# Fitting a nanobody to elongation factor P

The surface this nanobody covers is a patch of strands and loops on elongation factor P from Mycoplasmoides gallisepticum, where aromatic and aliphatic side chains lie among polar ones. Every structure and every shift in binding described here comes from computation, with no experimental check.

Target sequence: MASIIHAKDLRSGHTFTLDGKIYLVIENSFNKTAMREGIVKCKVKNLRTGSITTEVLTGMKLEQANIEKVKMSFVYQDQNSFVFMNNETYEQIEVPAKLLEYEKNFITENTEALIMRYEDEILGVNLPDQVVIEIDYAEDAVQGNSVNNALKKATLVTGYVIEVPQFIKSKEKVIVSTVDGKYVSRAN

Starting nanobody: QLQLVESGGGLVQAGGSMRLSCAASRNANIGAMGWHRQAPGKQRELVAKILKGHPDYADSVKGRFTISRDNTKNTVYLQMNSLKVEDTAVYYCAASLWGKDRLYWGQGTQVTVSS

Modelled complex:
């Protein structure tokens, strides 16, 4: 029996089911006026589709969802799946590539991730907030143009294109934020 | 159901090399294979593992040991170079079947590194 939570008590990181959907609370805007329960608006992520919406949940009692998170390491990608392995048990899990359209940009050999499951359904992965990734190709630096401080394009070994400072070279390792997909710093 | 047979252990001088082999019994849908070791009085620890040609190594052996696999023979190998006295242990082969969470073990082979 899953536990019940009042919508006004939802906080960032809580997960609940509603109308056959699994939602992750990103933030809860709660306004209480006078002596009545106020309006509860939650910014939520649908964990099956990735869609982010604002839901009005005022006065609702919601069933909490138990999301299992299992630490695994990425091994390889085949045509339709990313294969992860538990280093302690040798269990292999195939995560459908369609679930990892954003995350694939930051996954390289031996990247550790938390595999998210709900009742044996794989929902996706949580990546570390920052990862070290090699630049496959960086554009040539623009010389003599110190006024602009313009960023240039670089392609990661994953195929993802980011903007980096002019001094970054091909085959250099960089730190990239998985939160917003941007260059953070040199890795070495 | 899955049997693993190690071979290649023995006595070797420090700085030397040794190659371990582990053959799996026929026709299993074998996923990952690997090597673990247990020194006297210590817990068993991972040495190296491999899945679909992708190896991973414990830090203590990185650069000195190489794991490889011949899928046509269902055999995994451990090439051990620059051996140290602290590499002395019983080495166990381990394997999993694809899609299962059961780990199978061999009987082990002794590796002794003398100074």
């Amino acid at each position: 029996m899953a536990s019940i939570i009042h919508a006004k008590d939802l906080r960032s990181g809580h997960t609940f089911t509603l109308d056959g959907k699994i939602y992750l609370v990103i933030e809860n805007s709660f306004n209480k006026t006078a002596m009545r329960e106020g309006i509860v608006k939650c910014k939520v992520k649908n964990l099956r589709t990735g869609s982010i919406t604002t839901e009005v949940l005022t006065g609702m009692k919601l069933e909490q969802a138990n999301i299992e998170k299992v630490k695994m390491s990425f091994v390889y990608q085949d045509q339709n799946s990313f294969v992860f392995m538990n280093n302690e048990t040798y269990e292999q899990i195939e995560v459908p590539a369609k679930l990892l359209e954003y995350e694939k940009n930051f996954i390289t050999e031996n990247t550790e991730a938390l595999i998210m499951r709900y009742e044996d359904e794989i929902l996706g992965v949580n990546l570390p907030d920052q990862v070290v990734i090699e630049i496959d190709y960086a554009e040539d630096a623009v010389q003599g143009n110190s006024v602009n401080n313009a960023l240039k394009k670089a392609t990661l070994v994953t195929g993802y294109v980011i903007e980096v400072p002019q001094f970054i070279k091909s085959k250099e390792k960089v730190i990239v934020s998985t939160v917003d997909g941007k260059y953070v710093s040199r890795a070495n | 159901q899955l049997q693993l047979v190690e071979s290649g252990g023995g006595l070797v001088q420090a700085g030397g090399s040794m190659r371990l082999s582990c053959a799996a019994s026929r026709n299993a849908n074998i996923g990952a294979m690997g090597w673990h070791r247990q020194a006297p009085g210590k817990q068993r620890e991972l040495v190296a593992k491999i899945l679909k040609g992708h190896p991973d190594y414990a830090d203590s052996v990185k650069g000195r040991f190489t794991i490889s696999r011949d899928n046509t023979k269902n055999t995994v190998y451990l090439q051990m170079n620059s051996l140290k006295v602290e590499d002395t242990a019983v080495y166990y082969c381990a394997a999993s079947l694809w899609g299962k969470d059961r780990l199978y073990w061999g009987q082990g082979t002794q590796v002794t590194v003398s100074s």

Numbering runs sequentially along each chain, not by an antibody scheme. At the start, the binder's Ala32, His36, Ala94, Ser96 and Leu103 gather around target Tyr90, while its CDR2 loop covers target Val75, Tyr76, Met85 and Asn87. Each trial makes swaps in the parent, the best binder so far.

## 1. What do alanine 94 to leucine, alanine 95 to methionine and leucine 103 to histidine do?

The variant is predicted to bind worse, so the parent stays. Of these CDR3 residues, Ala94 and Leu103 originally touch target Tyr90, while Ala95 has no steady contact. The variant cannot be placed reliably on the target, leaving the cause unclear.

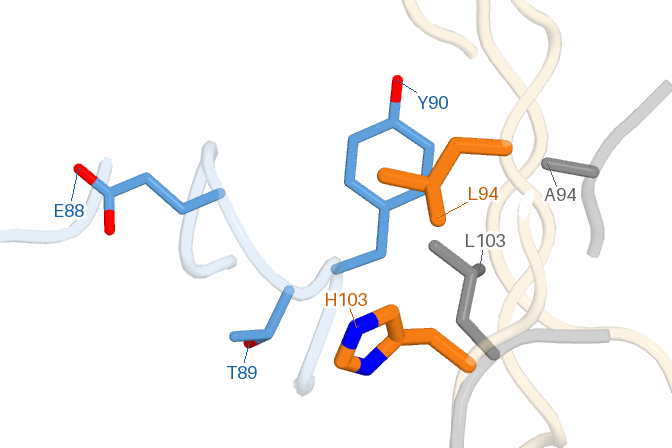
Leucine 103 to histidine and alanine 94 to leucine, with old side chains in gray, new ones in orange and target Glu88, Thr89 and Tyr90 in blue. Each close-up shows one of several predicted models, with close polar atoms joined by dashes; only those that persist from model to model count as bonds in the text.

## 2. How do histidine 54 to tyrosine, aspartate 56 to serine and aspartate 101 to arginine fare?

Together they are predicted to be neutral and are not kept. In CDR2, Tyr54 retains histidine's contact with target Tyr76 but not Val75, and Ser56 hydrogen-bonds to target Asn110, which aspartate only grazes. In CDR3, Arg101 gains a salt bridge to target Glu91. Its closeness to the target's positive Arg117 may offset that attraction.

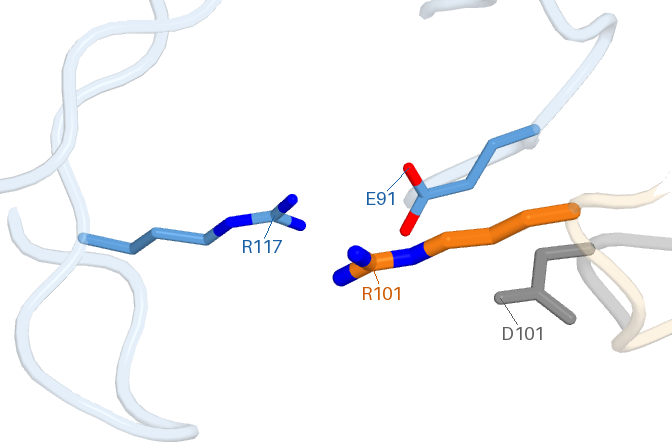
Aspartate 101 to arginine, with target Glu91 and Arg117.

## 3. What about histidine 54 to tyrosine with leucine 103 to histidine?

Predicted affinity decreases sharply, and the parent stands. The swaps alter both ends of the interface, where binder His54 meets target Val75 and Tyr76 and binder Leu103 meets target Tyr90. With no trustworthy model of the new complex, neither can be singled out.

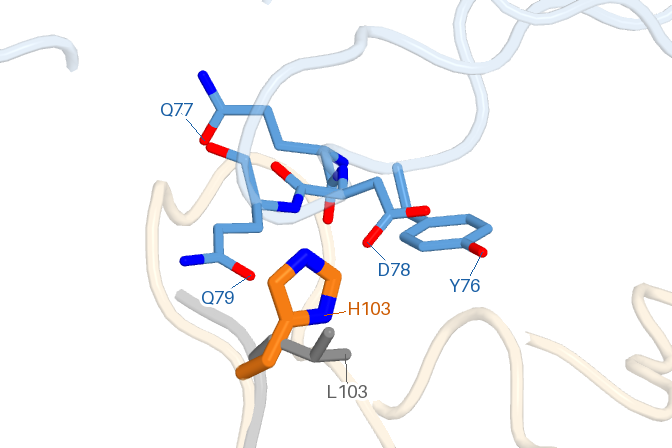
Leucine 103 to histidine, with the parent overlaid on the variant's pose and target Tyr76, Gln77, Asp78 and Gln79 drawn.

## 4. What follows from methionine 33 to leucine, proline 55 to asparagine and leucine 103 to isoleucine?

This set is predicted to be strongly deleterious and is dropped. The parent's Met33 and Pro55 only brush target Tyr90 and Glu109, respectively, while its Leu103 rests against that tyrosine. Removing a proline or moving a side-chain branch could reshape the loops, but the variant's placement is too uncertain to tell.

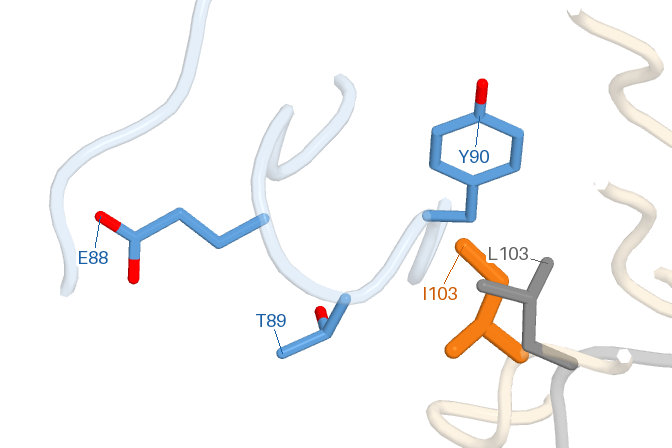
Leucine 103 to isoleucine, beside target Glu88, Thr89 and Tyr90.

## 5. What happens with histidine 54 to tyrosine, alanine 94 to leucine and aspartate 101 to arginine?

This design is predicted to bind better and becomes the parent. Binder Tyr54 keeps the contacts with target Val75 and Tyr76, and binder Leu94 offers target Tyr90 more hydrophobic surface than alanine does. Binder Arg101, replacing an aspartate with no steady partner, forms salt bridges to target Glu68 and Glu91, though it lies near target Arg117.

Trial 2 shares two of these swaps without a gain, which points toward Leu94, but it also differs at position 56.

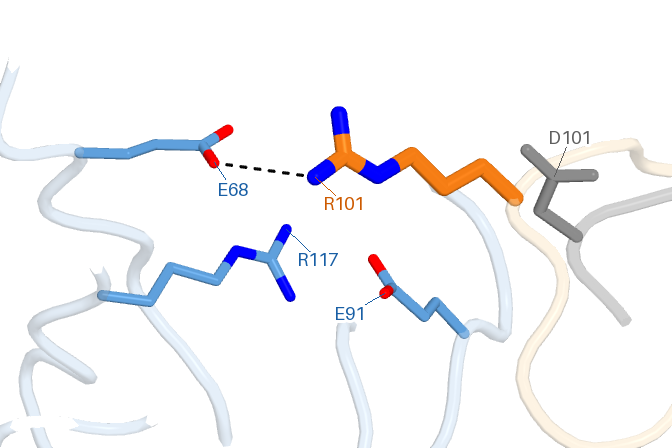
Aspartate 101 to arginine, among target Glu68, Glu91 and Arg117.

## 6. Where do glycine 53 to glutamate, proline 55 to threonine and leucine 103 to histidine lead?

Predicted affinity is essentially unchanged, so the parent remains. Neither CDR2 position holds a contact before or after. Binder His103 lies against target Thr89, whereas leucine meets Tyr90, and binder Gly99 loses a backbone hydrogen bond to target Gln92. Histidine thus appears tolerable in this setting, despite trials 1 and 3.

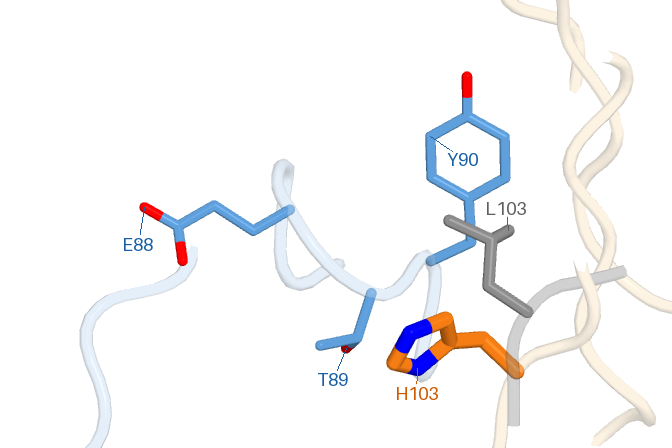
Leucine 103 to histidine, near target Glu88, Thr89 and Tyr90.

## 7. What comes of lysine 52 to glycine, glycine 53 to glutamate and aspartate 56 to serine?

The result is predicted to bind far worse and is set aside. Of the three binder residues, only Lys52 has a steady partner, target Tyr76. Glycine removes the side chain that lies against this ring and may loosen CDR2, though no dependable model of the complex is available to support that reading.

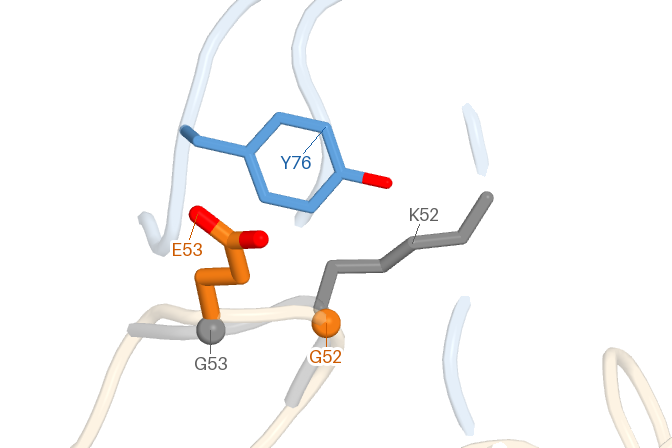
Lysine 52 to glycine and glycine 53 to glutamate, with target Tyr76.

## 8. How does the binder respond to alanine 28 to phenylalanine, glycine 53 to glutamate and arginine 101 to aspartate?

It is predicted to bind about as well, and the parent is retained. Binder positions 28 and 53 still lack steady contacts. Binder Asp101 gives up arginine's salt bridges and touches target Thr89 and the like-charged Glu91, but the possible repulsion from target Arg117 also goes. The bridges may therefore be worth less than they look.

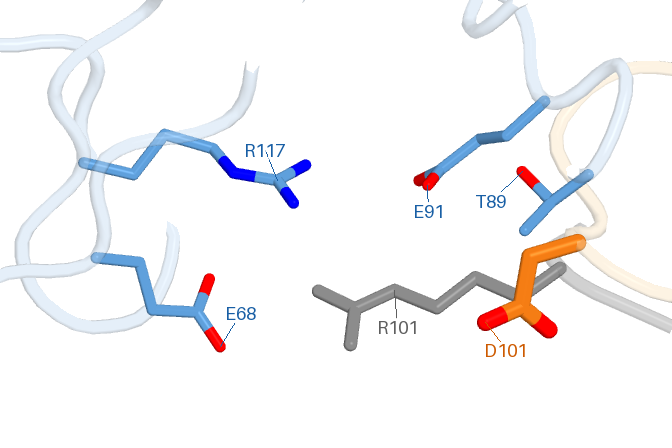
Arginine 101 to aspartate, with target Glu68, Thr89, Glu91 and Arg117.

## 9. What is the effect of proline 55 to threonine and arginine 102 to glutamate?

The pair is predicted to be deleterious and is not carried forward. Neither position engages the target before or after, so direct contacts offer no explanation. Elsewhere, binder Leu51 and Tyr54 part from target Met85 and Tyr76, respectively, while binder Lys52 gains a salt bridge to target Asp78, suggesting that CDR2 shifts.

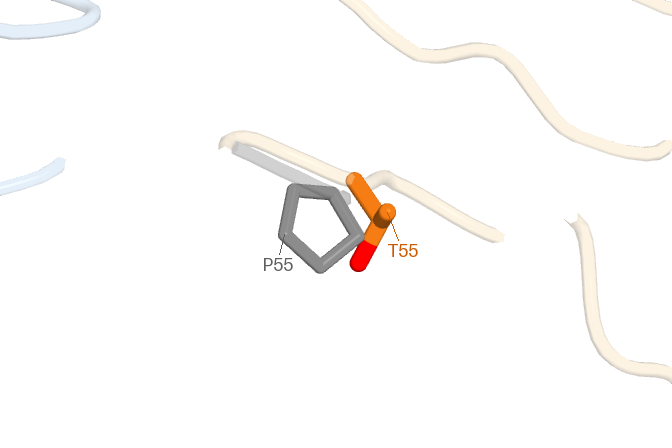
Proline 55 to threonine, with no target residue near enough to draw.

## 10. What if leucine 94 to alanine accompanies arginine 101 to aspartate?

Predicted affinity decreases, leaving the parent in place. Binder Ala94 still touches target Tyr90, with a smaller side chain, and binder Asp101 trades the salt bridges for a negative charge beside target Glu91. Since trial 8 tolerates that aspartate, losing leucine seems the likelier cause, although it is not tested alone.

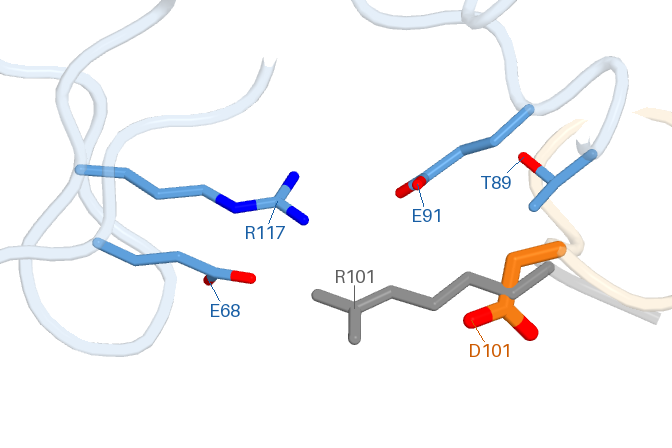
Arginine 101 to aspartate, alongside target Glu68, Thr89, Glu91 and Arg117.

## 11. How do alanine 32 to histidine, tyrosine 54 to valine and leucine 97 to tyrosine play out?

The variant is predicted to bind worse and is discarded. In CDR1, His32 adds hydrogen bonds to target Gln92 and the backbone of target Tyr90, and binder Tyr97 makes a backbone hydrogen bond with that same glutamine. However, binder Val54 and Leu51 both lose target Tyr76, and binder Ser96 loses its bond to the Tyr90 backbone. The new polar contacts apparently do not repay those losses.

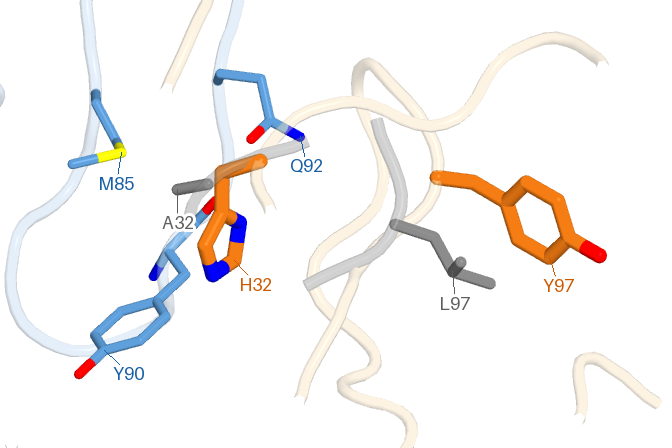
Alanine 32 to histidine and leucine 97 to tyrosine, with target Met85, Tyr90 and Gln92.

## 12. What do alanine 32 to leucine, lysine 49 to phenylalanine and leucine 103 to tryptophan bring?

A large drop in affinity is predicted, so none is kept. All three parent residues touch target Tyr90, and binder Lys49 also hydrogen-bonds to target Asn87, which a phenylalanine side chain cannot do. Crowding around the tyrosine is plausible, but the variant has no reliable placement to inspect.

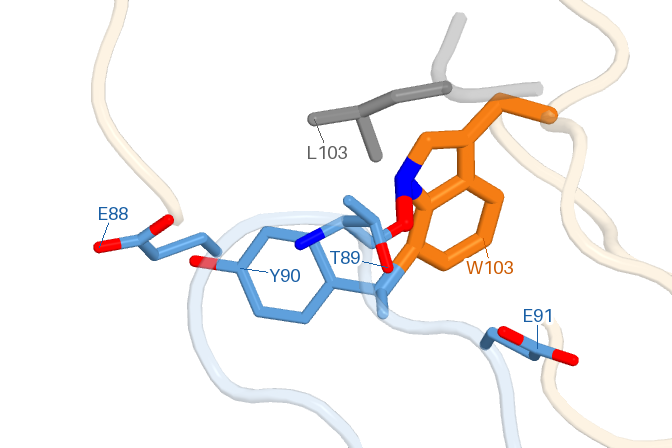
Leucine 103 to tryptophan, with target Glu88, Thr89, Tyr90 and Glu91.

## 13. What about alanine 32 to leucine, leucine 97 to glutamine and arginine 101 to tyrosine?

These swaps are predicted to be highly deleterious, and the parent stays. Its Ala32 sits against target Tyr90, its Leu97 skims target Gln92, and its Arg101 pairs with two target glutamates. The new contacts cannot be read with confidence. Leucine at 32, shared with trial 12, is a suspect but is never isolated.

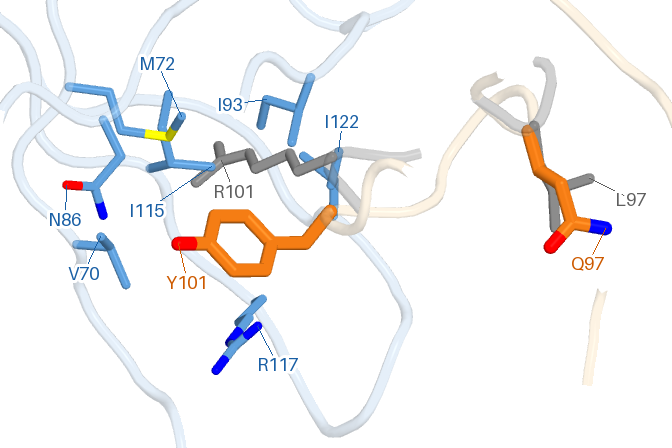
Arginine 101 to tyrosine and leucine 97 to glutamine, with the parent overlaid on the variant's pose near target Val70, Met72, Ile93 and Arg117.

## 14. What results from proline 55 to threonine, aspartate 56 to serine and leucine 103 to histidine?

Predicted affinity increases slightly, making this the new parent. Binder Ser56 hydrogen-bonds to target Asn110, where the parent's aspartate has no steady contact, and binder Thr55 just reaches target Glu109. Binder position 103 moves from target Tyr90 to Thr89. The framework residues His36 and Leu46 now press against that tyrosine, while binder Lys49 leaves it.

Trial 6 has the same swaps at 55 and 103, so serine may supply the small gain, though position 53 also differs.

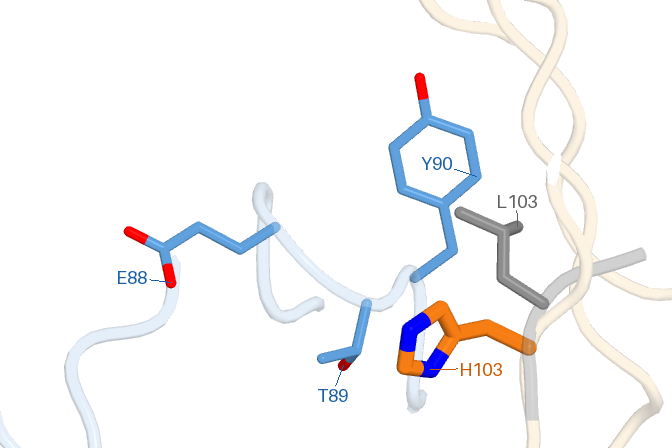
Leucine 103 to histidine, shown with target Glu88, Thr89 and Tyr90.

## 15. How do alanine 95 to methionine and arginine 102 to glutamate fare?

They are predicted to be beneficial, and both join the parent. Contacts do not explain why: binder Met95 only grazes target Tyr90, as alanine does, and binder position 102 still has no steady partner. An effect on CDR3 shape is possible. These swaps appear separately in the unfavorable trials 1 and 9, so their value may depend on the residues around them.

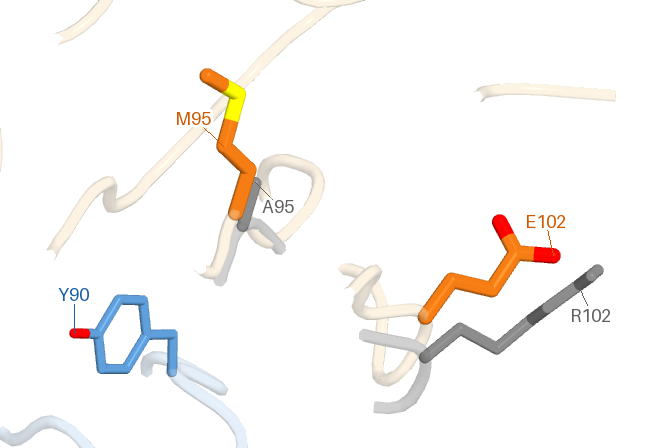
Alanine 95 to methionine and arginine 102 to glutamate, with target Tyr90.

## 16. What happens with serine 56 to threonine, leucine 94 to alanine and histidine 103 to leucine?

This variant is predicted to bind much worse and is not adopted. Binder Thr56 preserves the hydrogen bond to target Asn110, and binder Leu103 touches target Tyr90 as well as Thr89. Yet binder Ala94 presents less surface to the tyrosine, and binder Leu46 loses both that ring and target Asn87. Looser packing would fit trial 10, although all three swaps may contribute.

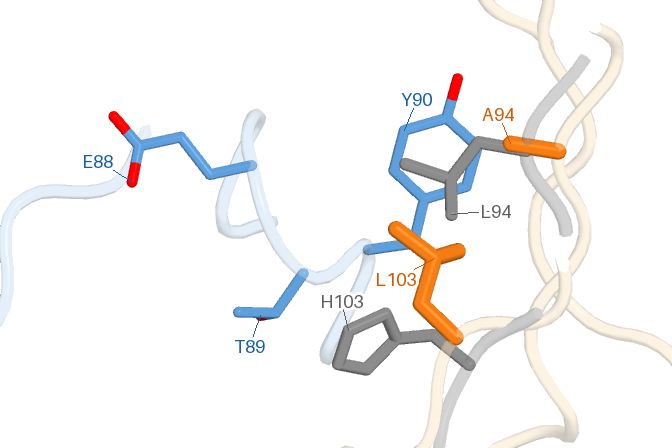
Histidine 103 to leucine and leucine 94 to alanine, near target Glu88, Thr89 and Tyr90.

## 17. Where do leucine 51 to valine and histidine 103 to threonine lead?

Predicted affinity decreases, and the parent holds. The shorter binder Val51 keeps target Val75 and Met85 but no longer reaches Gln92. Binder Thr103 adds a hydrogen bond to the backbone of target Thr89, and binder Trp98 gains contacts, but binder Ala32, Leu46 and Tyr54 each lose some packing. Those losses may outweigh the gains.

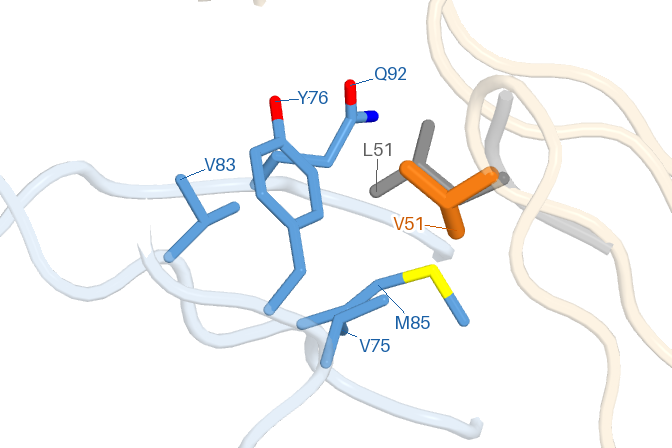
Leucine 51 to valine, amid target Val75, Tyr76, Val83, Met85 and Gln92.

## Which design comes out best?

The design from trial 15 is predicted to bind far better than the start, with moderate confidence in its modelled interface. It carries Tyr54, Leu94 and Arg101 from trial 5, Thr55, Ser56 and His103 from trial 14, and Met95 and Glu102 from trial 15.

Final nanobody: QLQLVESGGGLVQAGGSMRLSCAASRNANIGAMGWHRQAPGKQRELVAKILKGYTSYADSVKGRFTISRDNTKNTVYLQMNSLKVEDTAVYYCLMSLWGKREHYWGQGTQVTVSS

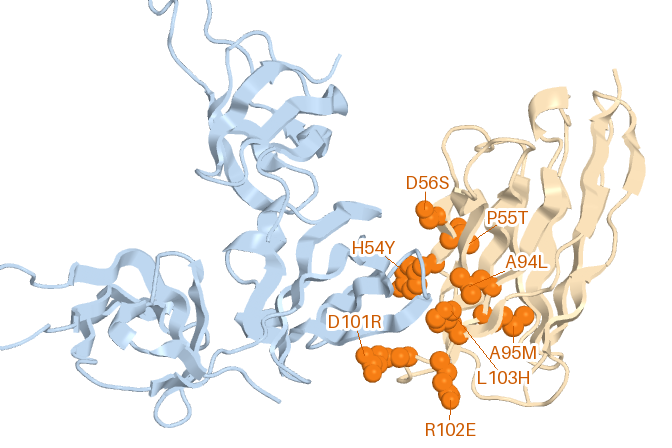
The whole final complex, with the target in pale blue, the binder in pale orange and side chains that differ from the start as orange spheres.

## What does this target want from a binder?

The predictions favor a snug enclosure for target Tyr90. The binder builds it from a small Ala32, aliphatic Leu46 and Leu94, and hydrogen-bonding His36 and Ser96. Over target Val75, Tyr76 and Met85, they favor leucine at binder position 51, an aromatic ring at 54 and long lysine side chains at 49 and 52, with Lys49 also bonding to target Asn87.

At the rim, the favored binder sets Ser56 against target Asn110, Trp98 against target Gln92 and His103 against target Thr89. Arginine at binder position 101 complements target Glu91 but appears dispensable, while the binder's Met95 and Glu102 are favored together without adding contacts.

Because swaps always come in groups, advice on single positions is inference. The predictions discourage combinations that enlarge binder position 32, replace Lys49 or Lys52, or shrink 51, 54 or 94, even when new hydrogen bonds appear in exchange.